User: The target is a HigA family addiction module antitoxin from Cyanophyceae.

Target sequence: MTKTTRTFTPDWVSSPGDAIADLLEERDWTQAQLAERLGYTTKHISQLINGKAPINEETALKLERVMGSTAAFWLRYEAQYRAALALKEEENRLKEWTSWLDQLPVKDLMNQGVIPKCRLIAKNKPGLVKKLLQFFGVASPEDWQNYYAGMEVAFRRTREEQLNMKLK

Starting minibinder: MSMKERLEMLKESVEKVIENYEKGDEEAKKLVKQYPPVAPHTIFKGIEAAEESSGEEAEELEELVEELSDLLDKLFEYAKEQ

Folding the sequences together gives this model.
């Protein structure tokens, strides 16, 4: 097996711009030559290659005609790359939120099947944060705090109304 | 897991926390503060499920919701004591 794809590199979900750069090298084209072929400026090609400009539908169709692969491939590649970047940032954010678990009955929630049973070690905590956010249907612990305050107020108001009815 | 089963599991958990708190268990003191932010979510889901059902199922869900609501009232009082 030759040195293969970038499946194990730090950028294994490499950018579409990296793929464009690889095709330029393979074909012995300059960025200026690609710009001319696509009807873009050299600056715009540099921005595509460096990930500063997105691959939109028009660009994807032009890449299909000039460099190959389908326009659908280029658009899917762009979407996968942007999703990978977002997931990496989310991973970091979830790690920052692990102290939120100290405010919740995590072991009981595991026993109730709300979240997966696992050891409460640093490796597992970001995943538990995500599962709890999904359970509550909120985007962050701060949003949870706002959600809980509203739910607690509503519950207490309902209970006070019920108690007042009994006393009357 | 059905809503009935989820409400039953929450009820059992809260009953145990209340029982242990009343015995002076230190871990229960933490749990008494941790459940008030969590339990209303499930209780309101139970109310919604009861409204979407009928007959015996609705009556069972309503009874569980009422029992949980009573338990949660007690948790709020215990949490305030601390």
């Amino acid at each position: 097996m030759t040195k293969t794809t970038r499946t194990f590199t730090p950028d294994w979900v490499s950018s579409p711009g990296d793929a464009i750069a690889d095709l330029l090298e393979e074909r012995d084209w300059t960025q200026a030559q690609l710009a001319e072929r696509l009807g873009y400026t050299t600056k715009h090609i540099s921005q595509l290659i460096n990930g500063k400009a997105p691959i939109n539908e028009e660009t994807a169709l032009k890449l299909e005609r000039v460099m190959g692969s389908t326009a659908a491939f280029w658009l899917r590649y762009e979407a996968q790359y942007r999703a990978a970047l977002a997931l990496k940032e989310e991973e970091n954010r979830l790690k920052e939120w692990t102290s939120w678990l100290d405010q919740l009955p995590v072991k009981d929630l595991m026993n109730q099947g709300v979240i997966p049973k696992c050891r409460l070690i640093a490796k597992n905590k970001p995943g538990l944060v995500k599962k709890l956010l999904q359970f509550f249907g909120v985007a962050s612990p701060e949003d949870w705090q706002n959600y809980y305050a509203g739910m607690e107020v509503a519950f207490r108001r309902t209970r006070e109304e019920q108690l007042n009815m009994k006393l009357k | 897991m059905s809503m009935k089963e989820r409400l039953e599991m929450l009820k059992e958990s809260v009953e145990k926390v209340i029982e242990n708190y009343e015995k002076g268990d230190e871990e229960a003191k933490k749990l008494v503060k941790q459940y008030p932010p969590v339990a209303p979510h499930t209780i309101f889901k139970g109310i919604e499920a009861a409204e979407e059902s009928s007959g015996e199922e609705a009556e069972e869900l309503e009874e569980l919701v009422e029992e949980l609501s009573d338990l949660l009232d007690k948790l709020f009082e215990y949490a305030k004591e601390q």

Advisor: All structures and binding effects here are computed predictions, not laboratory measurements.

User: How do the binder mutations Met1Gln and Glu66Met alter the interaction?

Advisor: The predicted interaction is enhanced, and this variant becomes the template. Gln1 hydrogen-bonds to the backbone of target Gln112, which Met1 only grazed. In helix 3, Met66 trades a salt bridge with target Arg159 for packing against Gln162 and Lys166. Binder Ser69 and Asp70 also gain polar bonds to those two residues, respectively. Either mutation could be responsible.

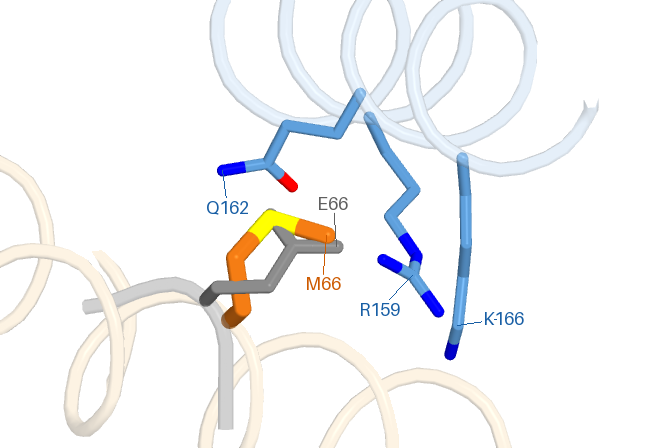
Glu66Met beside target Arg159, Gln162 and Lys166, with the old side chain gray, the new one orange and target residues blue. Dashes in these pictures mark polar contacts in a single prediction; some don't hold up in repeat predictions, and the text doesn't count them.

User: What is the expected effect of Lys30Arg, Ile43Lys and Phe76Tyr?

Advisor: They are expected to diminish binding greatly, so the template stays. Binder Phe76 rested against target Glu152 and Phe155, while Lys30 and Ile43 only brushed the target. The variant has no reliable modelled placement, so contacts cannot identify the cause.

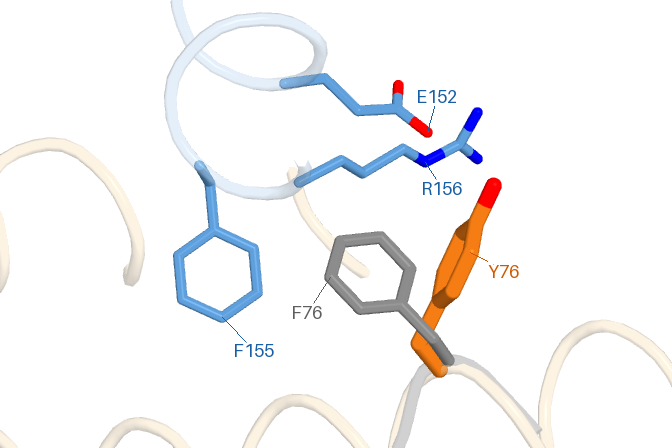
Phe76Tyr, overlaid on the earlier design's pose, near target Glu152, Phe155 and Arg156.

User: Is binding lost with Tyr35Trp and Pro36Thr?

Advisor: No, the prediction is a gain, making this the new template. In helix 2, Trp35 gives up tyrosine's hydrogen bonds to target Asp108 and Gln112, but keeps packing on Pro105 and Asp108 and reaches Leu109. The larger ring plausibly covers this partly nonpolar patch better. Thr36 adds a hydrogen bond to target Tyr148 and may share the credit.

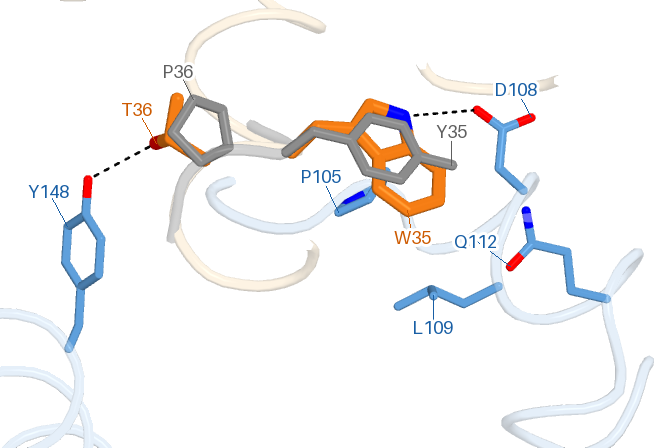
Tyr35Trp and Pro36Thr with target Pro105, Asp108, Leu109, Gln112 and Tyr148.

User: Are Met9Val and Asp70Leu bad news for binding?

Advisor: Yes, predicted binding suffers, and both are dropped. In helix 1, Val9 still touches target Gln112 but loses a backbone hydrogen bond to it. Leu70 forfeits salt bridges with target Arg159 and Lys166, probably the greater cost, since leucine cannot complement their positive charges.

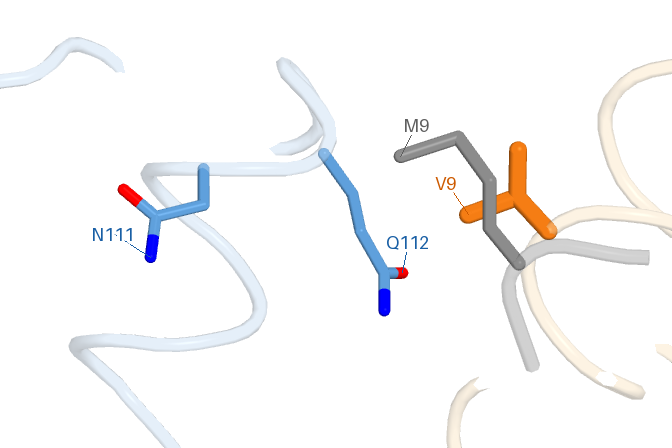
Met9Val beside target Asn111 and Gln112.

User: What do Trp35Asp and Pro37Ser do to the interaction?

Advisor: The modelled interaction is greatly diminished, with no dependable pose, so neither is kept. Binder Trp35 covered target Pro105, Asp108 and Leu109, and Pro37 lay against Trp144 and Tyr148. Small polar side chains probably cannot replace that packing, and Asp35 may repel target Asp108.

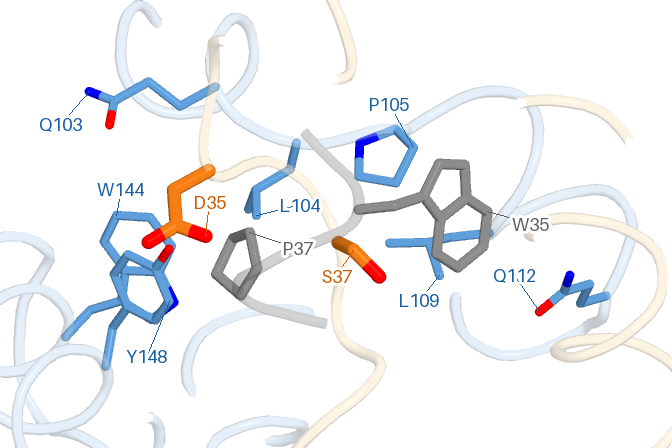
Trp35Asp and Pro37Ser, overlaid on the earlier design's pose, near target Pro105, Leu109, Trp144 and Tyr148.

User: What should I expect from Leu10Met, Ile43Thr and Lys80Leu?

Advisor: Expect much weaker binding; the template stands. Binder position 10 still only grazes target Gln112, position 43 has no lasting contact before or after, and Leu80 removes a positive charge near target Arg156. These contacts do not explain the drop.

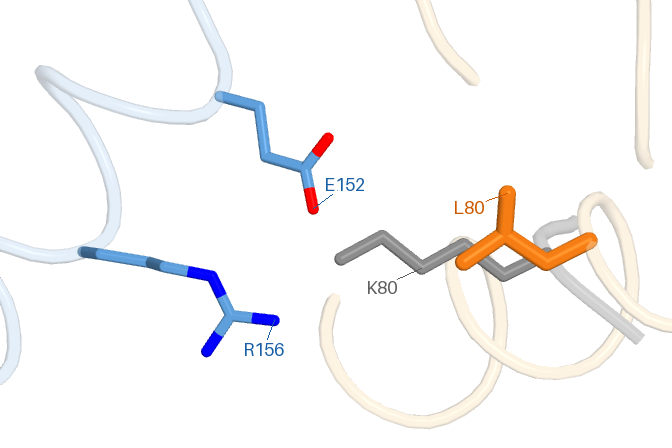
Lys80Leu near target Glu152 and Arg156.

User: Does binding decline with Gln34Trp and Leu72Met?

Advisor: Yes, it is predicted to decline sharply, so both are discarded. Trp34 lies against the target from Asp102 to Pro105, without glutamine's hydrogen bonds to the backbone there. Met72 still meets target Phe155, but binder Met66 leaves Gln162 and Lys166. The bulky ring may shift how the binder sits, though its effect is not isolated.

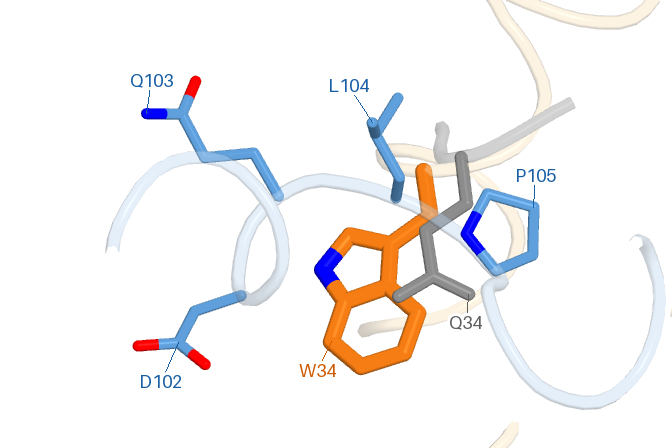
Gln34Trp against target Asp102, Gln103, Leu104 and Pro105.

User: Do Ser69Glu and Phe76Leu spell trouble?

Advisor: No, the prediction is about neutral, and the template stays. Glu69 swaps a hydrogen bond with target Gln162 for a salt bridge with Arg159, and Leu76 keeps phenylalanine's contacts with Glu152 and Phe155. Binder Phe44 and Met66 lose some packing, perhaps offsetting any gain.

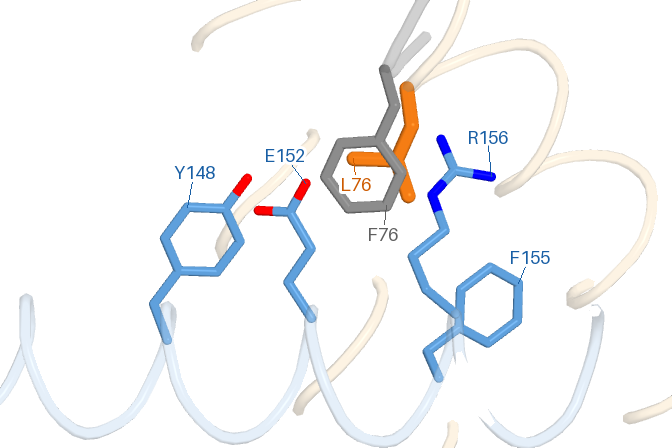
Phe76Leu among target Tyr148, Glu152, Phe155 and Arg156.

User: How does the interaction change with Pro37Ile and Lys80Trp?

Advisor: It is greatly diminished in the prediction, and neither carries forward. Ile37 retains target Trp144 and Tyr148 and adds Gln103, while Trp80 replaces a like-charge approach to Arg156 with packing. Binder Met66 loses target Lys166, but that hardly explains the result. Proline's rigid ring may help shape this part of helix 2.

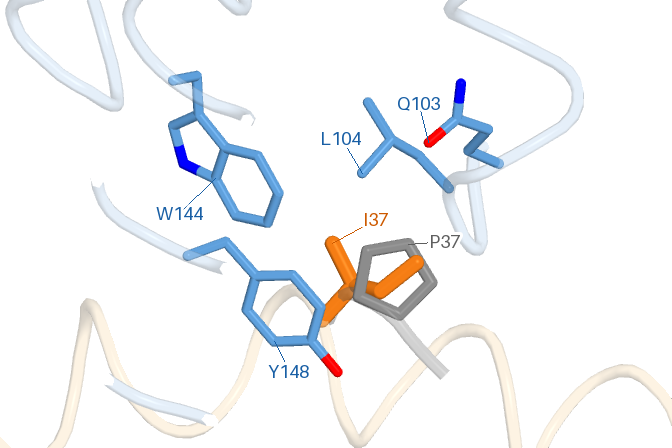
Pro37Ile near target Gln103, Leu104, Trp144 and Tyr148.

User: What effect is expected from Trp35Met and Leu72Ile?

Advisor: They are expected to diminish binding, so the template holds. Met35 keeps only target Pro105, losing Asp108 and Leu109, and binder Met9 and Ser13 lose their hydrogen bonds to Gln112. Ile72 meets target Phe155 as leucine did, so the missing broad ring is the likelier cause.

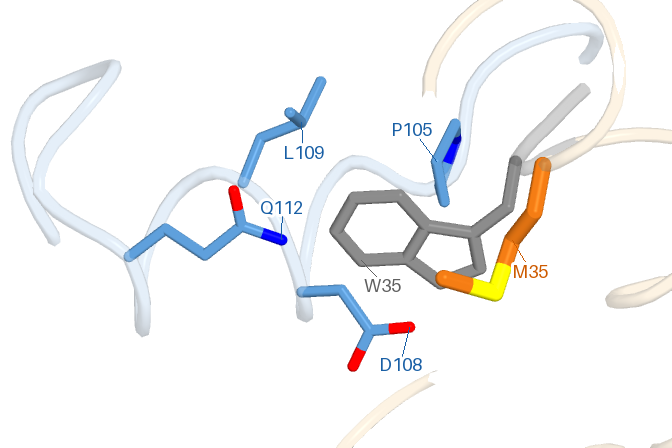
Trp35Met with target Pro105, Asp108, Leu109 and Gln112.

User: Is binding lost with Leu31Phe and Gln34Glu?

Advisor: Yes, predicted binding falls steeply, and both are dropped. Phe31 loses leucine's faint touch on target Asp108. Glu34 still packs on target Leu104 and Pro105, but cannot donate glutamine's hydrogen bonds to the Asp102 and Leu104 backbone. Its negative charge may also be unwelcome near Asp102.

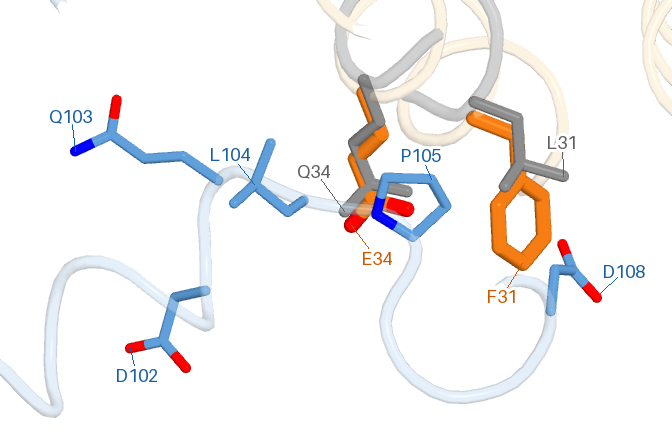
Gln34Glu and Leu31Phe near target Asp102, Gln103, Leu104, Pro105 and Asp108.

User: Are Ser13Asp and Gln34Lys bad news?

Advisor: No, computed binding is about the same, and the template is retained. Asp13 keeps the hydrogen bond to target Gln112, though it nears the like-charged Asp108. Lys34 packs on target Gln103, Leu104 and Pro105 without the backbone hydrogen bonds. Those bonds therefore seem dispensable, suggesting that charge or bulk matters more here.

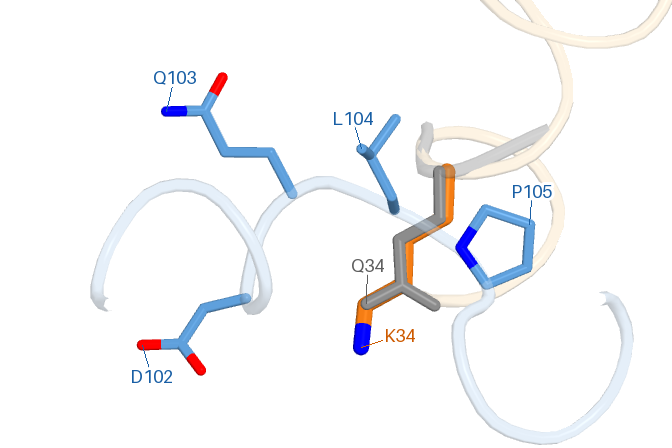
Gln34Lys beside target Asp102, Gln103, Leu104 and Pro105.

User: How do Pro37Val, Met66His and Asp73Ile alter the interaction?

Advisor: The predicted interaction is diminished, so none is kept. Val37 holds target Trp144 but loses Tyr148, and His66 gives up Gln162 and Lys166. Ile73 packs on target Phe155, Arg156 and Arg159 but sacrifices the Arg159 salt bridge. Any of these losses could contribute.

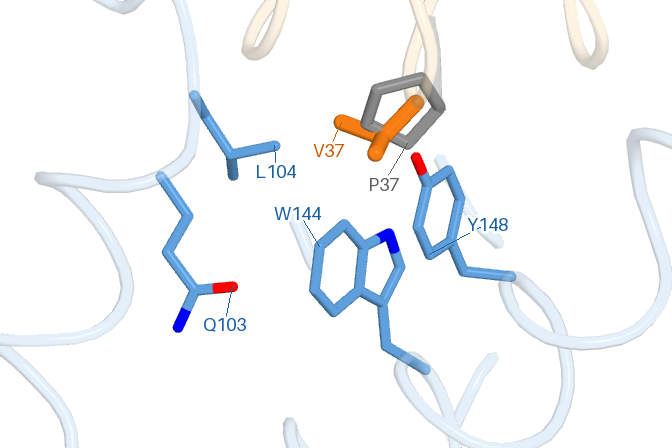
Pro37Val near target Gln103, Leu104, Trp144 and Tyr148.

User: What is expected of Met9Ser, His41Ile and Leu72Thr?

Advisor: They are expected to have little effect, leaving the template in place. Ser9 and Thr72 preserve the contacts with target Gln112 and Phe155, respectively. Ile41 loses histidine's hydrogen bonds to target Tyr147 and the Phe135 backbone, but packs on Phe135, Phe136 and Met151. Nonpolar contact may compensate, as may new salt bridges from binder Asp73 to target Arg156 and binder Lys80 to target Glu152.

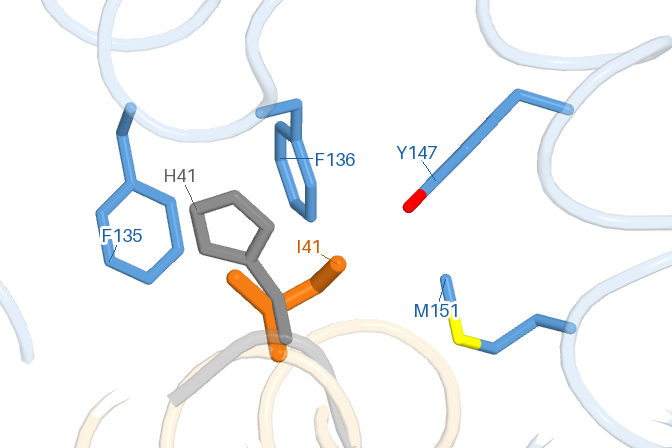
His41Ile among target Phe135, Phe136, Tyr147 and Met151.

User: Does binding fall with Gln1Arg, Ser13Asn and Phe44Tyr?

Advisor: Yes, modelled binding declines, and the template stays. Arg1 keeps the bond to the target Gln112 backbone, but Asn13 loses serine's hydrogen bond to that residue. Tyr44 still packs on target Met151 and Phe155, and trades packing on Ala154 and Thr158 for hydrogen bonds to the Ala154 and Phe155 backbone. The added hydroxyl may suit this largely nonpolar patch poorly.

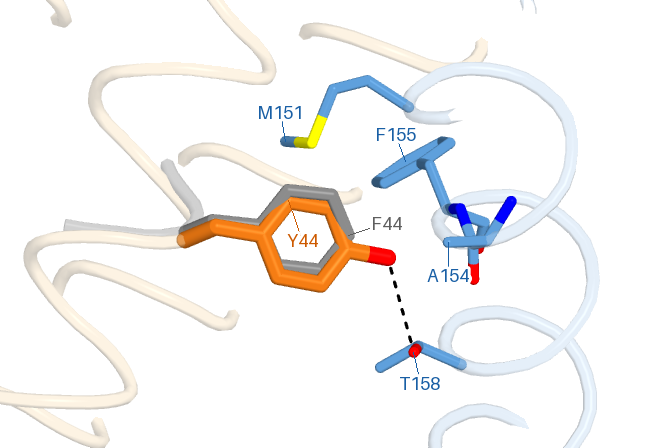
Phe44Tyr against target Met151, Ala154, Phe155 and Thr158.

User: Are Pro40Leu, Leu72Ile and Phe76Tyr bad for binding?

Advisor: No, predicted binding rises, and this becomes the template. Pro40 touched only target Met151, whereas Leu40 also reaches Tyr148, Glu152 and Phe155, plausibly filling a mostly hydrophobic space. Ile72 stays on target Phe155, while Tyr76 leaves it and hydrogen-bonds to Glu152. Binder Thr36 now packs on target Tyr148 instead of hydrogen-bonding. Ile72 and Tyr76 both appeared in poorer variants, which points toward Leu40 without isolating it.

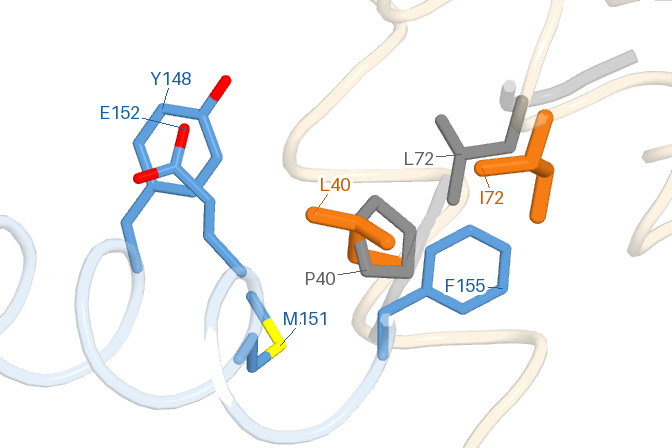
Pro40Leu and Leu72Ile with target Tyr148, Met151, Glu152 and Phe155.

User: What happens to the interaction with Gln34Asp, Leu40Arg and Phe44Leu?

Advisor: It is predicted to be greatly diminished, so all are discarded. Asp34 loses the backbone hydrogen bonds and brings negative charge near target Asp102. Arg40 abandons leucine's packing, instead touching target Ala154 and bonding to the Tyr147 backbone. Leu44 reaches only target Thr158. Neither now covers Met151 or Phe155, probably a costly loss.

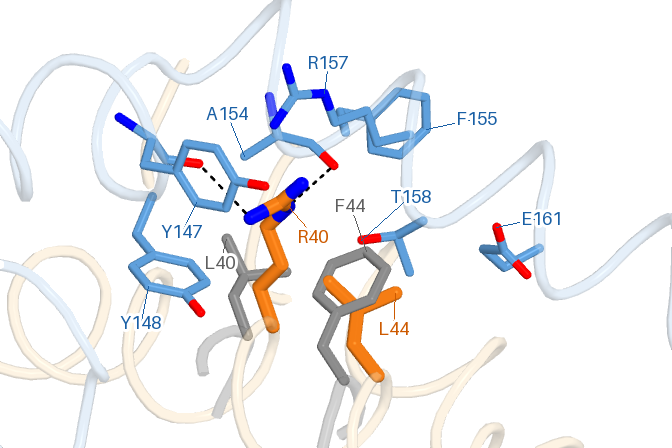
Leu40Arg and Phe44Leu near target Tyr147, Tyr148, Ala154, Phe155 and Thr158.

User: What is the expected effect of Val65Ile and Met66Tyr?

Advisor: Essentially no change in binding is expected, so the template stays. Ile65 loses valine's marginal touch on target Gln162, and Tyr66 packs on Lys166 instead of Gln162, apparently an even exchange.

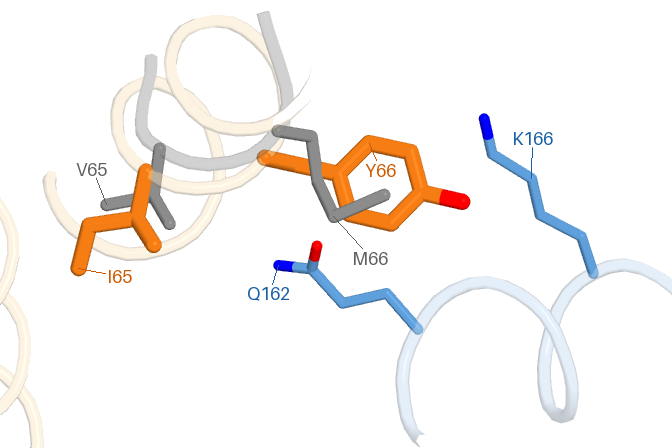
Met66Tyr and Val65Ile near target Gln162 and Lys166.

User: Which design is best overall, and what does this target want?

Advisor: The best carries Met1Gln, Tyr35Trp, Pro36Thr, Pro40Leu, Glu66Met, Leu72Ile and Phe76Tyr. It is predicted to bind far better than the start, with a confidently modelled interface.

Final sequence: QSMKERLEMLKESVEKVIENYEKGDEEAKKLVKQWTPVALHTIFKGIEAAEESSGEEAEELEELVMELSDLIDKLYEYAKEQ

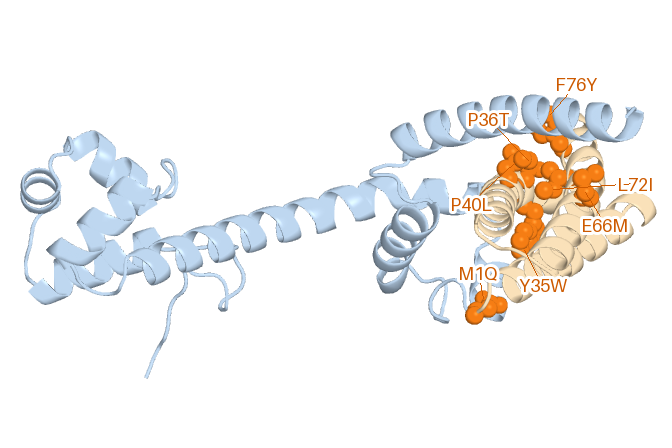
The final complex, with the target pale blue, the binder pale orange and side chains that differ from the start as orange spheres.

The predictions favor close packing from binder helix 2. Trp35 supplies a broad ring over target Pro105 and Leu109 and, in the final model, a hydrogen bond to Asp108. Pro37 fits against target Trp144 and Tyr148, while hydrophobic Leu40 and Phe44 cover Met151 and Phe155. Binder position 41 appears to accept histidine or isoleucine against target Phe135 and Phe136, and position 34 glutamine or lysine.

In helix 3, they favor acidic Asp70 and Asp73 facing target Arg159, methionine or tyrosine at 66, and Tyr76 bonding to target Glu152. In helix 1, position 13 seems best with a hydrogen bond to target Gln112.

Since mutations always come in groups, the warnings are inferences. The predictions argue against acidic or very bulky residues at binder position 34, shrinking Trp35, replacing Pro37 or Phe44, adding charge at 40, and removing the acids at 70 and 73.